# Reading a nanobody interface with a bdelloid ubiquitin-like protein

The target, a ubiquitin-like domain-containing protein from Bdelloidea, or possibly one domain of it: MHLTILHIPSKRCEQFEPFMIDVDPSFTIIQVKDKIAQYINVLPCDQFLSFEGRTLEDKHTLTSYENIKNGSNLWMVTCPEVIREKYHVFVSIHTTNNERNVIDLDIFYYDTVTQVKYAIYERTSIPMDQQRIVFAGKQIEDNRIFSNYGIQKDSTVHLIIRS

The starting nanobody: QVQLQESGGGLVQAGSSLRLACAATGSTEILILTGWYRQAPGKQRGMVAIIFFDDDTKYADSVKGRFTISRDNAKNTVYLQMNSLKPEDTATYYCHAVYFSFPGGYFNINLYWGQGTQVTVSS

Structure prediction before any mutation:
Amino acid sequence: MHLTILHIPSKRCEQFEPFMIDVDPSFTIIQVKDKIAQYINVLPCDQFLSFEGRTLEDKHTLTSYENIKNGSNLWMVTCPEVIREKYHVFVSIHTTNNERNVIDLDIFYYDTVTQVKYAIYERTSIPMDQQRIVFAGKQIEDNRIFSNYGIQKDSTVHLIIRS
Amino acid sequence: QVQLQESGGGLVQAGSSLRLACAATGSTEILILTGWYRQAPGKQRGMVAIIFFDDDTKYADSVKGRFTISRDNAKNTVYLQMNSLKPEDTATYYCHAVYFSFPGGYFNINLYWGQGTQVTVSS
């Protein structure tokens, strides 16, 4: 089966021109990624393959995806730094005695607000149920992705301790 | 989930300018990158410009100095300002966006495409 690989680069990965690979239709997606790694210097763990808006899962076979055929185009997203790297945020802790302490955290872009509160608990021993985090005038909600509130590298969030 | 709506294409004379826009709706995912690819007849879809979540940019060599990608986070819209257009820029221009989500502890990278908008540059 001939597949054409089209590339969407990350910041750290050079753009690759489209290329063809020849694979057995019974290959798993991880085996396809291994084949791609023979043509380009991108490890399979840094490859994310897409077909018709669907992310292809490593353990599935090519034949398990409807409409992947000889001559199909697969899009490859490479090395998305946001998944692999932590970013810095500052937490300004507001106590009842008007003292302010600032701590820094290294967190993943995919961390939930709950996971960030756990990181704060690990650093400060402040119980998670006493933590109220505010960013841009809004209290942020536990089961939401923290970065979805627009919290970027070197942003400051405000922690208010409640009992 | 995410829908991308393109606008701003058309027919123009060489040397003219156009501004493409791509508005994203329905996103609850983390934007990793967004930008524009183009496809001329008989060619593969090729990168034009990418803007990353931290506002860093990449451009194809053929458009550097003429095209500028930007975004308005308040409107969830990415723009491509195309100046000094040449007949070689004639193509269907596709907006794309790559999002990350982590539902149930599984990494999910989703690539979305717009419908494409035609840009035709006459000499």

The site includes a hydrophobic strand surface (target Ile8, Phe48, Trp75, Val77), a loop bearing Lys11, and a patch formed by Val82, Ile83, Tyr109 and Tyr110. All three CDR loops and some framework residues meet it. Numbering is sequential along each chain, not an antibody scheme.

Every structure and effect on binding here comes from computation, not experiment. Each variant makes replacements in the best nanobody so far, the incumbent, and is compared with it.

## Phenylalanine 52 to lysine, phenylalanine 53 to tyrosine, phenylalanine 107 to leucine, leucine 111 to histidine

In CDR2, Phe52 rests on target Ser10 and Lys11, and Phe53 on Val82 and Tyr109. In CDR3, Phe107 meets target Ile83 and Tyr110, and Leu111 meets Ile8, Ser50 and Trp75. The variant is predicted to bind much more weakly, with no reliable pose. A lysine beside target Lys11, or polar histidine on a hydrophobic surface, could be responsible.

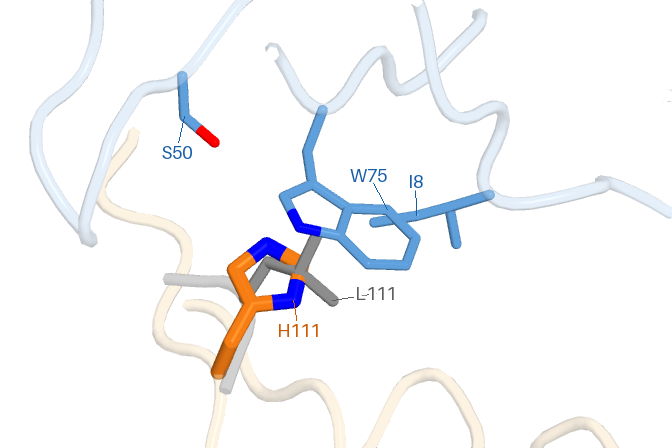
Leucine 111 to histidine, with the old side chain gray, the new one orange, and target Ile8, Ser50 and Trp75 blue. Only one of the repeated predictions is pictured each time, with dashes for its possible hydrogen bonds; some don't hold up in repeat predictions, and the text doesn't count them.

## Lysine 58 to asparagine

The nanobody's Lys58 hydrogen-bonds to the backbone of target Ser10 and Cys13. This variant is a poorer predicted binder. Asparagine, probably too short for those bonds, only grazes target Pro9 and Gln15. Framework Tyr37 also loses its bond to target His7.

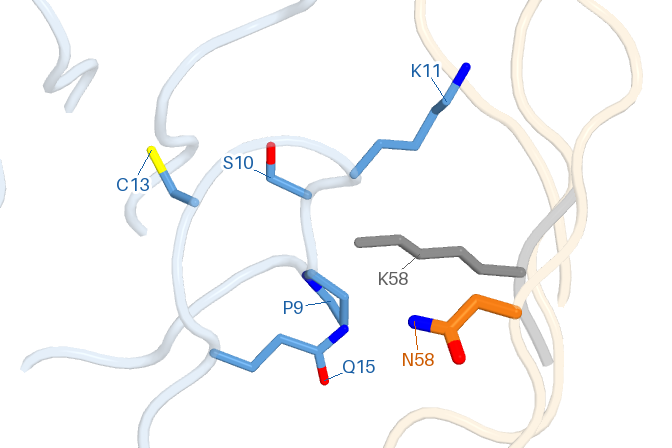
Lysine 58 to asparagine, beside the target loop from Pro9 to Cys13.

## Leucine 33 to tryptophan, phenylalanine 100 to valine, leucine 111 to tryptophan

Both leucines touch target Ile8, while Phe100 lies against target Ile83 and Tyr110. The variant comes out far behind in the prediction, and its placement is uncertain. Two tryptophans may crowd the same surface.

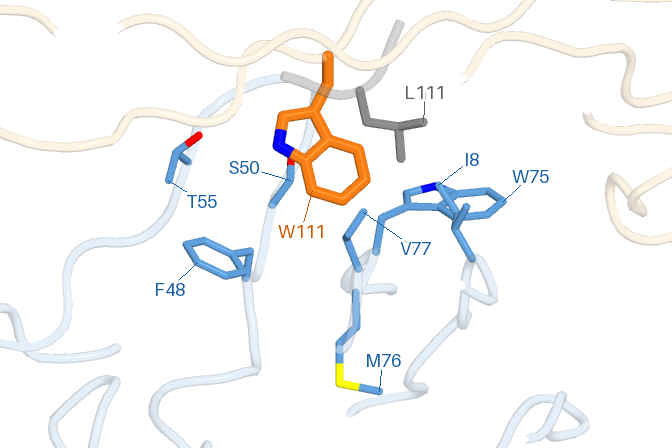
Leucine 111 to tryptophan, near target Ile8, Phe48 and Trp75.

## Phenylalanine 52 to leucine, aspartate 56 to glutamate, phenylalanine 102 to tyrosine, isoleucine 109 to valine

Phe52 and Asp56 flank target Lys11, the aspartate forming a salt bridge. Phe102 touches target Tyr110, and Ile109 covers Phe48, Val77 and Ile83. The variant is predicted to bind worse. Tyr102 keeps its contact, but Glu56 loses the bridge, Leu52 misses target Ser10, and Val109 misses Ile83. Small losses from conservative replacements may add up.

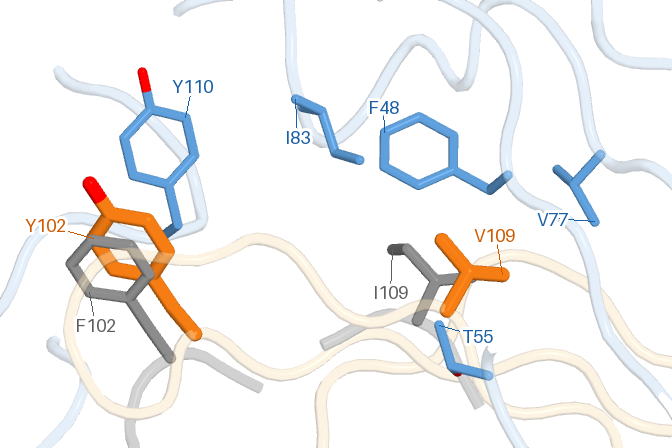
Isoleucine 109 to valine and phenylalanine 102 to tyrosine, with target Phe48, Val77, Ile83 and Tyr110.

## Phenylalanine 53 to tyrosine, lysine 58 to leucine, phenylalanine 100 to leucine

These replacements alter contacts with target Val82 and Tyr109, the Lys11 loop backbone, and Ile83 and Tyr110, respectively. Predicted binding is about unchanged, and the incumbent stays. Tyr53 adds a hydrogen bond to target Glu85, Leu58 settles on Pro9, and Leu100 sits on Val82 and Ile83. These contacts may offset the lysine's lost bonds.

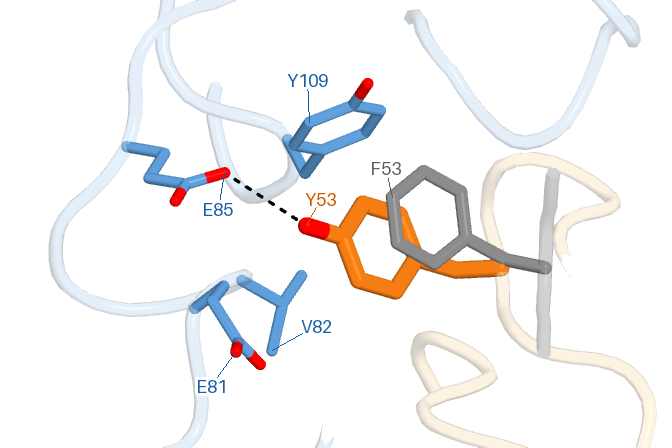
Phenylalanine 53 to tyrosine, with target Glu81, Val82, Glu85 and Tyr109.

## Isoleucine 30 to tyrosine, phenylalanine 53 to leucine, valine 98 to glutamate, phenylalanine 100 to valine

Ile30 lies on target Tyr110 and Ile145, and Val98 on Ile8 and Val77. Both phenylalanines cover the target's Val82–Tyr110 patch. The variant is predicted to bind more weakly. Leu53 and Val100 make no lasting contact, Tyr30 only brushes target Tyr110, and Glu98 puts a charge against Val77. Poorer hydrophobic coverage is a plausible cause.

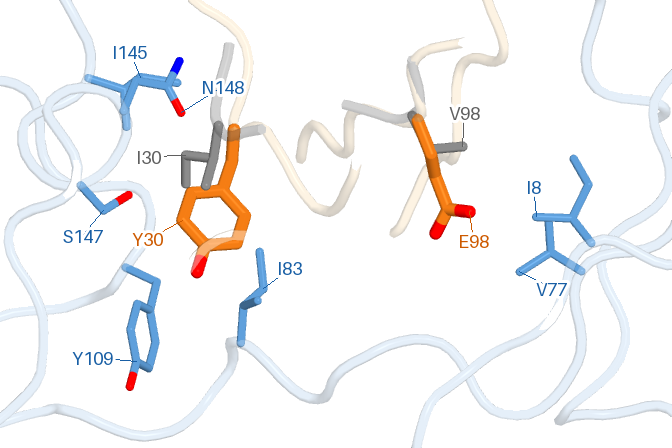
Isoleucine 30 to tyrosine and valine 98 to glutamate near target Val77 and Ile145, with the old binder overlaid on the new pose.

## Threonine 28 to asparagine, phenylalanine 53 to glycine, phenylalanine 102 to leucine, asparagine 110 to leucine

Thr28 grazes target Asn148, Phe53 touches Val82 and Tyr109, Phe102 touches Tyr110, and the nanobody's Asn110 hydrogen-bonds to target Thr55. The variant comes out level in the prediction and is not kept. Leu110 brushes target Thr55, and the other three have no consistent contact, suggesting that the old contacts are dispensable here.

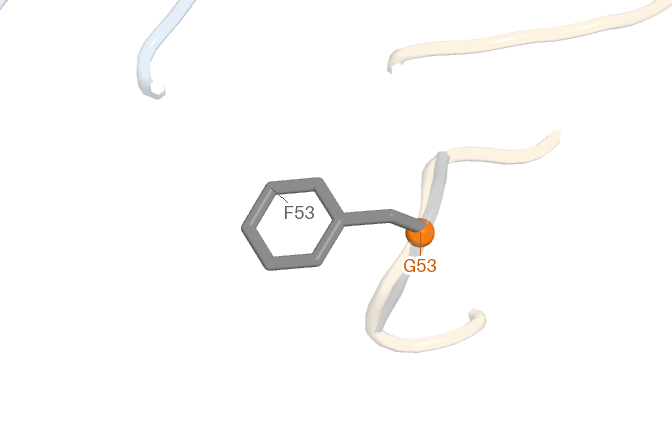
Phenylalanine 53 to glycine, with the old binder overlaid on the new pose and no target residue near enough to draw.

## Glutamate 29 to glutamine, aspartate 54 to tyrosine, isoleucine 109 to glutamine

Glu29 skims target Asn148, Asp54 pairs with Lys11, and Ile109 covers Phe48, Val77 and Ile83. This is a much poorer predicted binder. Tyr54 reaches target Tyr109 and Lys153 but gives up the salt bridge. Gln109 keeps a backbone bond to target Thr55 but packs only against Phe48. Either loss could be costly.

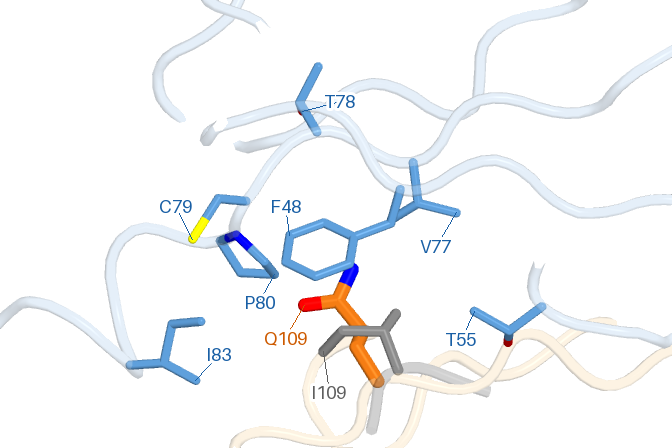
Isoleucine 109 to glutamine, with target Phe48, Thr55, Val77 and Ile83.

## Leucine 33 to isoleucine, phenylalanine 53 to tyrosine, asparagine 108 to arginine

Leu33 touches target Ile8, Phe53 touches Val82 and Tyr109, and Asn108 hardly reaches Thr55. The variant is predicted to bind more tightly and becomes the incumbent. Ile33 and Tyr53 keep the same partners, while Arg108 forms a salt bridge with target Glu57. That charge pair is an appealing explanation, though no variant isolates it.

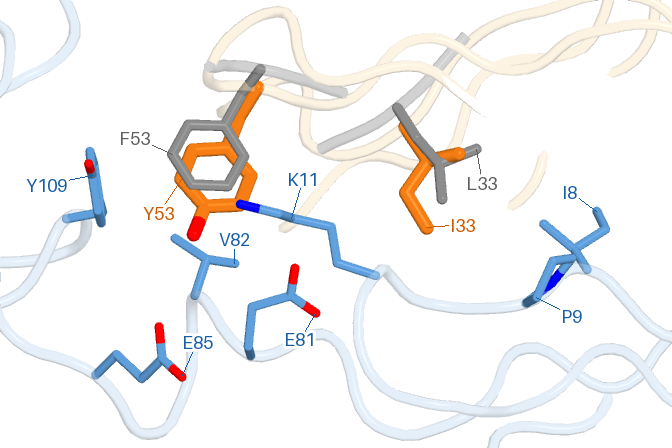
Phenylalanine 53 to tyrosine and leucine 33 to isoleucine, with target Ile8, Val82 and Tyr109.

## Isoleucine 30 to leucine

In CDR1, Ile30 rests on target Tyr110 and Ile145. The variant is a better predicted binder and is carried forward. Leu30 keeps both partners and adds target Tyr109, while the backbone of neighboring Glu29 gains a hydrogen bond to target Asn148. Moving the side chain's branch outward apparently improves the fit without changing size.

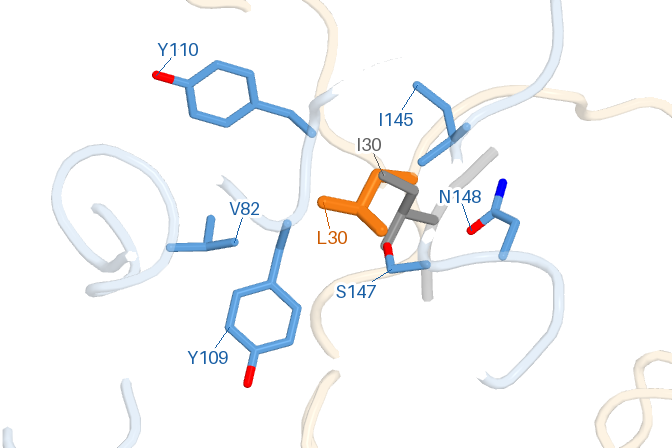
Isoleucine 30 to leucine, with target Tyr109, Tyr110, Ile145 and Asn148.

## Leucine 31 to methionine, aspartate 56 to asparagine, valine 98 to isoleucine, phenylalanine 100 to arginine

Leu31 grazes target Asn148, Asp56 pairs with Lys11, Val98 touches Val77, and Phe100 covers Ile83 and Tyr110. The variant is predicted to bind far worse. Although Ile98 adds target Ile8, Asn56 cannot form the salt bridge, Arg100 loses Ile83, and CDR1's backbone bonds to Asn148 disappear. Removing one charge and placing another by a hydrophobic patch may both hurt.

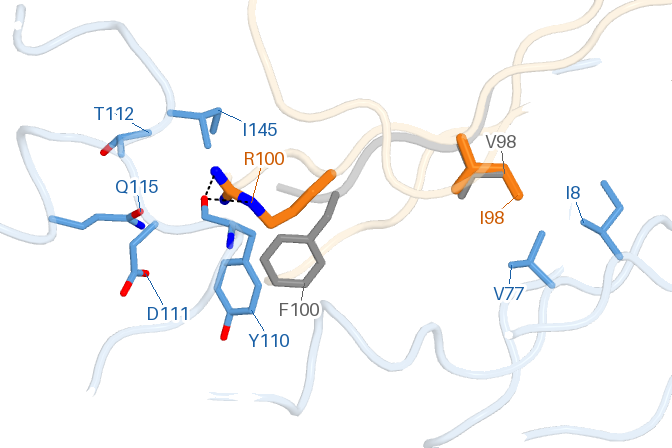
Phenylalanine 100 to arginine and valine 98 to isoleucine, with target Ile8, Val77 and Tyr110.

## Isoleucine 32 to valine, valine 98 to alanine, phenylalanine 102 to threonine, phenylalanine 107 to proline

Ile32 touches target Val82, Val98 touches Val77, and Phe107 touches Ile83, while Phe102 now has no stable partner. The variant comes out ahead in the prediction, and all four replacements are kept. Val32 holds its contact, Thr102 meets target Tyr110, and Pro107 reaches Phe48 as well as Ile83. Ala98 largely withdraws from target Val77, which Leu111 now covers. Smaller side chains and a proline-stiffened CDR3 may fit more closely together.

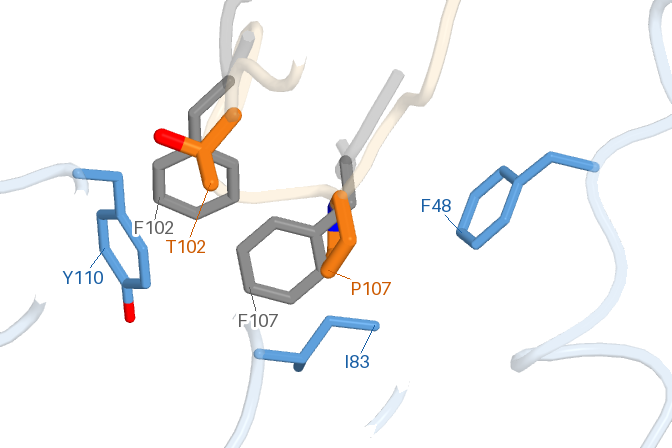
Phenylalanine 107 to proline and phenylalanine 102 to threonine, with target Phe48, Ile83 and Tyr110.

## Threonine 28 to aspartate, isoleucine 33 to aspartate, lysine 58 to leucine, threonine 102 to isoleucine

Thr28's backbone bonds to target Asn148, Ile33 covers Ile8 and Cys79, Lys58 bonds to the Lys11 loop, and Thr102 touches Tyr110. Predicted binding is much weaker. Asp28 gains a salt bridge to target Arg144, but Asp33 scarcely meets Ile8, Leu58 trades hydrogen bonds for Pro9 contact, and Ile102 disengages. Since Leu58 was tolerated in another combination, a charge on the hydrophobic surface at 33 is a likelier cause.

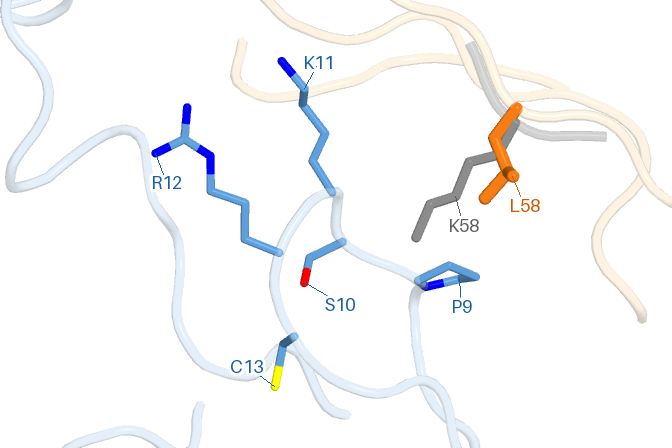
Lysine 58 to leucine, beside target Pro9 through Cys13.

## Leucine 30 to aspartate, isoleucine 33 to leucine, asparagine 110 to serine, leucine 111 to arginine

Leu30 lies on target Tyr109, Tyr110 and Ile145, and Asn110 bonds to Thr55. Ile33 and Leu111 share target Ile8. The variant is predicted to bind far more weakly, and no dependable pose emerges. Charges at two hydrophobic contacts are the probable problem.

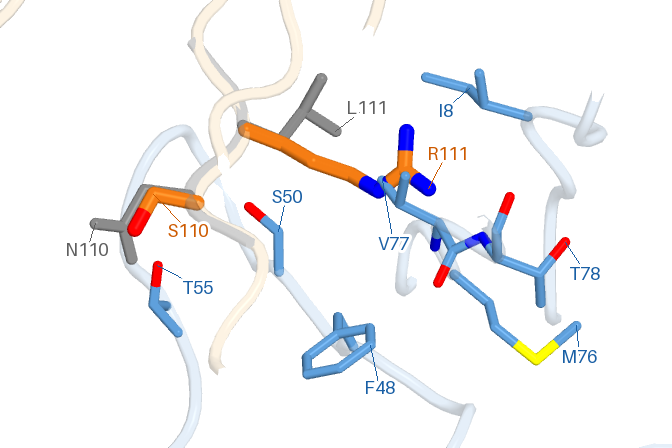
Leucine 111 to arginine and asparagine 110 to serine near target Ile8, Thr55 and Val77, with the variant overlaid on the earlier pose.

## Leucine 30 to lysine, aspartate 54 to arginine, proline 107 to valine, arginine 108 to lysine

Leu30 meets the target's tyrosine pair, Asp54 bridges to Lys11, Pro107 covers Phe48 and Ile83, and Arg108 bridges to Glu57. The variant falls far behind in the prediction, and the pose moves. Lys108 preserves its bridge, but Lys30 only skims target Tyr110, Val107 loses Ile83, and Arg54 disengages. Repulsion from target Lys11 may compound the lost packing.

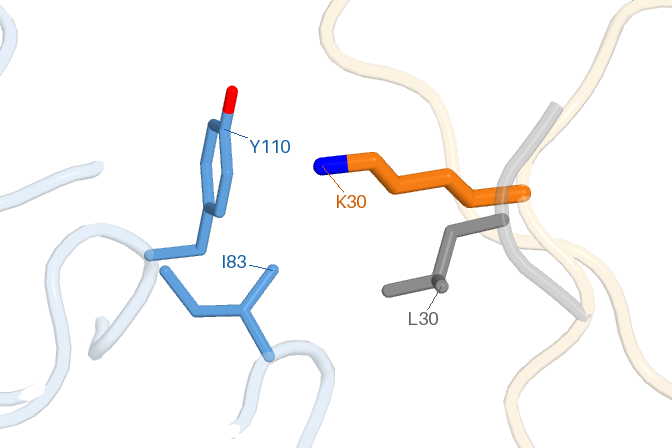
Leucine 30 to lysine near target Ile83 and Tyr110, with the old binder overlaid on the new pose.

## Alanine 98 to arginine

The nanobody's Ala98 makes only glancing contact with target Val77. This variant is a far poorer predicted binder. Arg98 lies against target Ile8, while Ile33 loses that partner and Tyr37 loses its bond to His7. A long, charged side chain probably disrupts its neighbors' packing.

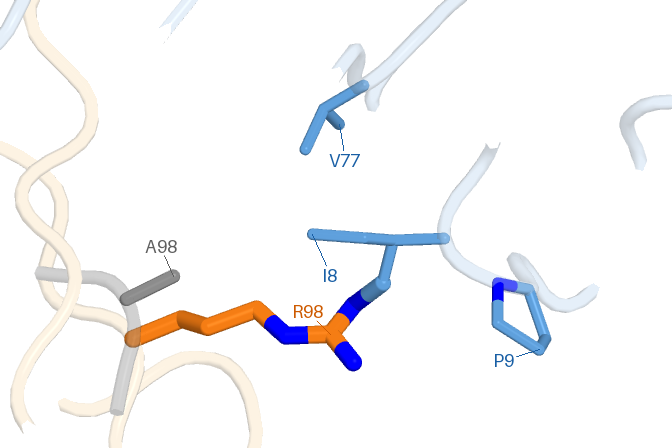
Alanine 98 to arginine, with target Ile8, Pro9 and Val77.

## Leucine 111 to serine

The nanobody's Leu111 spans target Ile8, Ser50, Trp75 and Val77. The variant is predicted to bind worse. Serine makes only faint contacts, and Tyr37 loses its bonds to target His7 and Gln15. This small polar residue seems to leave a hydrophobic space unfilled.

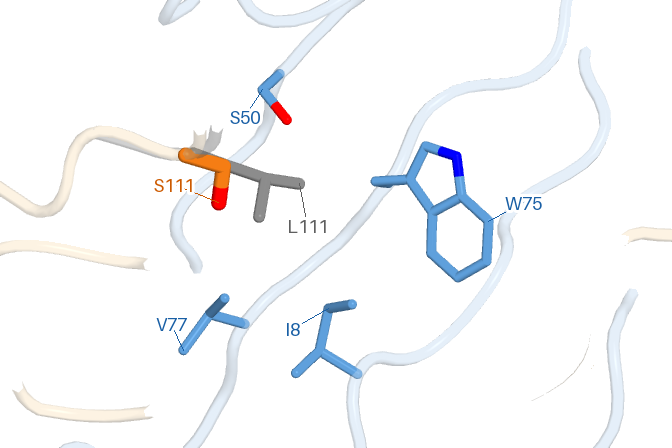
Leucine 111 to serine, with target Ile8, Ser50, Trp75 and Val77.

## Isoleucine 50 to leucine, phenylalanine 100 to leucine, leucine 111 to phenylalanine

Ile50 touches target Pro9, Phe100 covers Val82, Ile83 and Tyr110, and Leu111 sits among Ile8, Ser50, Trp75 and Val77. The variant is predicted to bind much worse. Leu50 keeps its partner, and Leu100 loses target Ile83. Phe111 adds target Phe48, Leu49 and Met76, yet Tyr37's hydrogen bonds vanish. The extra contacts may reflect crowding by the ring.

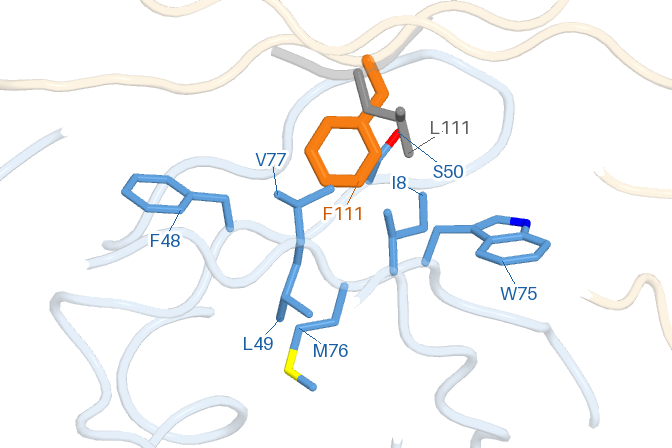
Leucine 111 to phenylalanine, with target Ile8, Phe48, Trp75 and Val77.

## What this target wants from a binder

The best design, predicted to bind far more tightly than the start and modelled with a confident interface, is: QVQLQESGGGLVQAGSSLRLACAATGSTELLVITGWYRQAPGKQRGMVAIIFYDDDTKYADSVKGRFTISRDNAKNTVYLQMNSLKPEDTATYYCHAAYFSTPGGYPRINLYWGQGTQVTVSS

It carries Leu30, Val32, Ile33, Tyr53, Ala98, Thr102, Pro107 and Arg108.

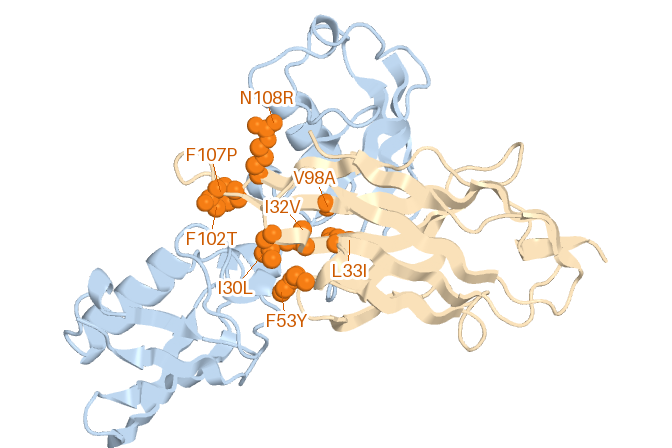
The final complex, with the target pale blue, the binder pale orange, and side chains that differ from the start as orange spheres.

The predictions favor moderately sized aliphatic side chains over the target's hydrophobic strands: nanobody Ile33, Ile109 and especially Leu111, with a small residue at 98. Framework Tyr37 and Trp113 complete that contact. Toward the target's tyrosine pair and nearby helix, they favor Leu30 and a hydrophobic residue at 100, while positions 53 and 102 appear more forgiving.

Around this core, the favored design matches charges: nanobody Asp54 and Asp56 for target Lys11, and Arg108 for target Glu57. Its Lys58 reaches the target's loop backbone.

The predictions argue against charges at nanobody positions 30, 33, 98 and 111, rings or small polar residues at 111, and giving up either aspartate. Only the effects of Leu30, Asn58, Arg98 and Ser111 are isolated, so the other preferences are inferences from combined replacements.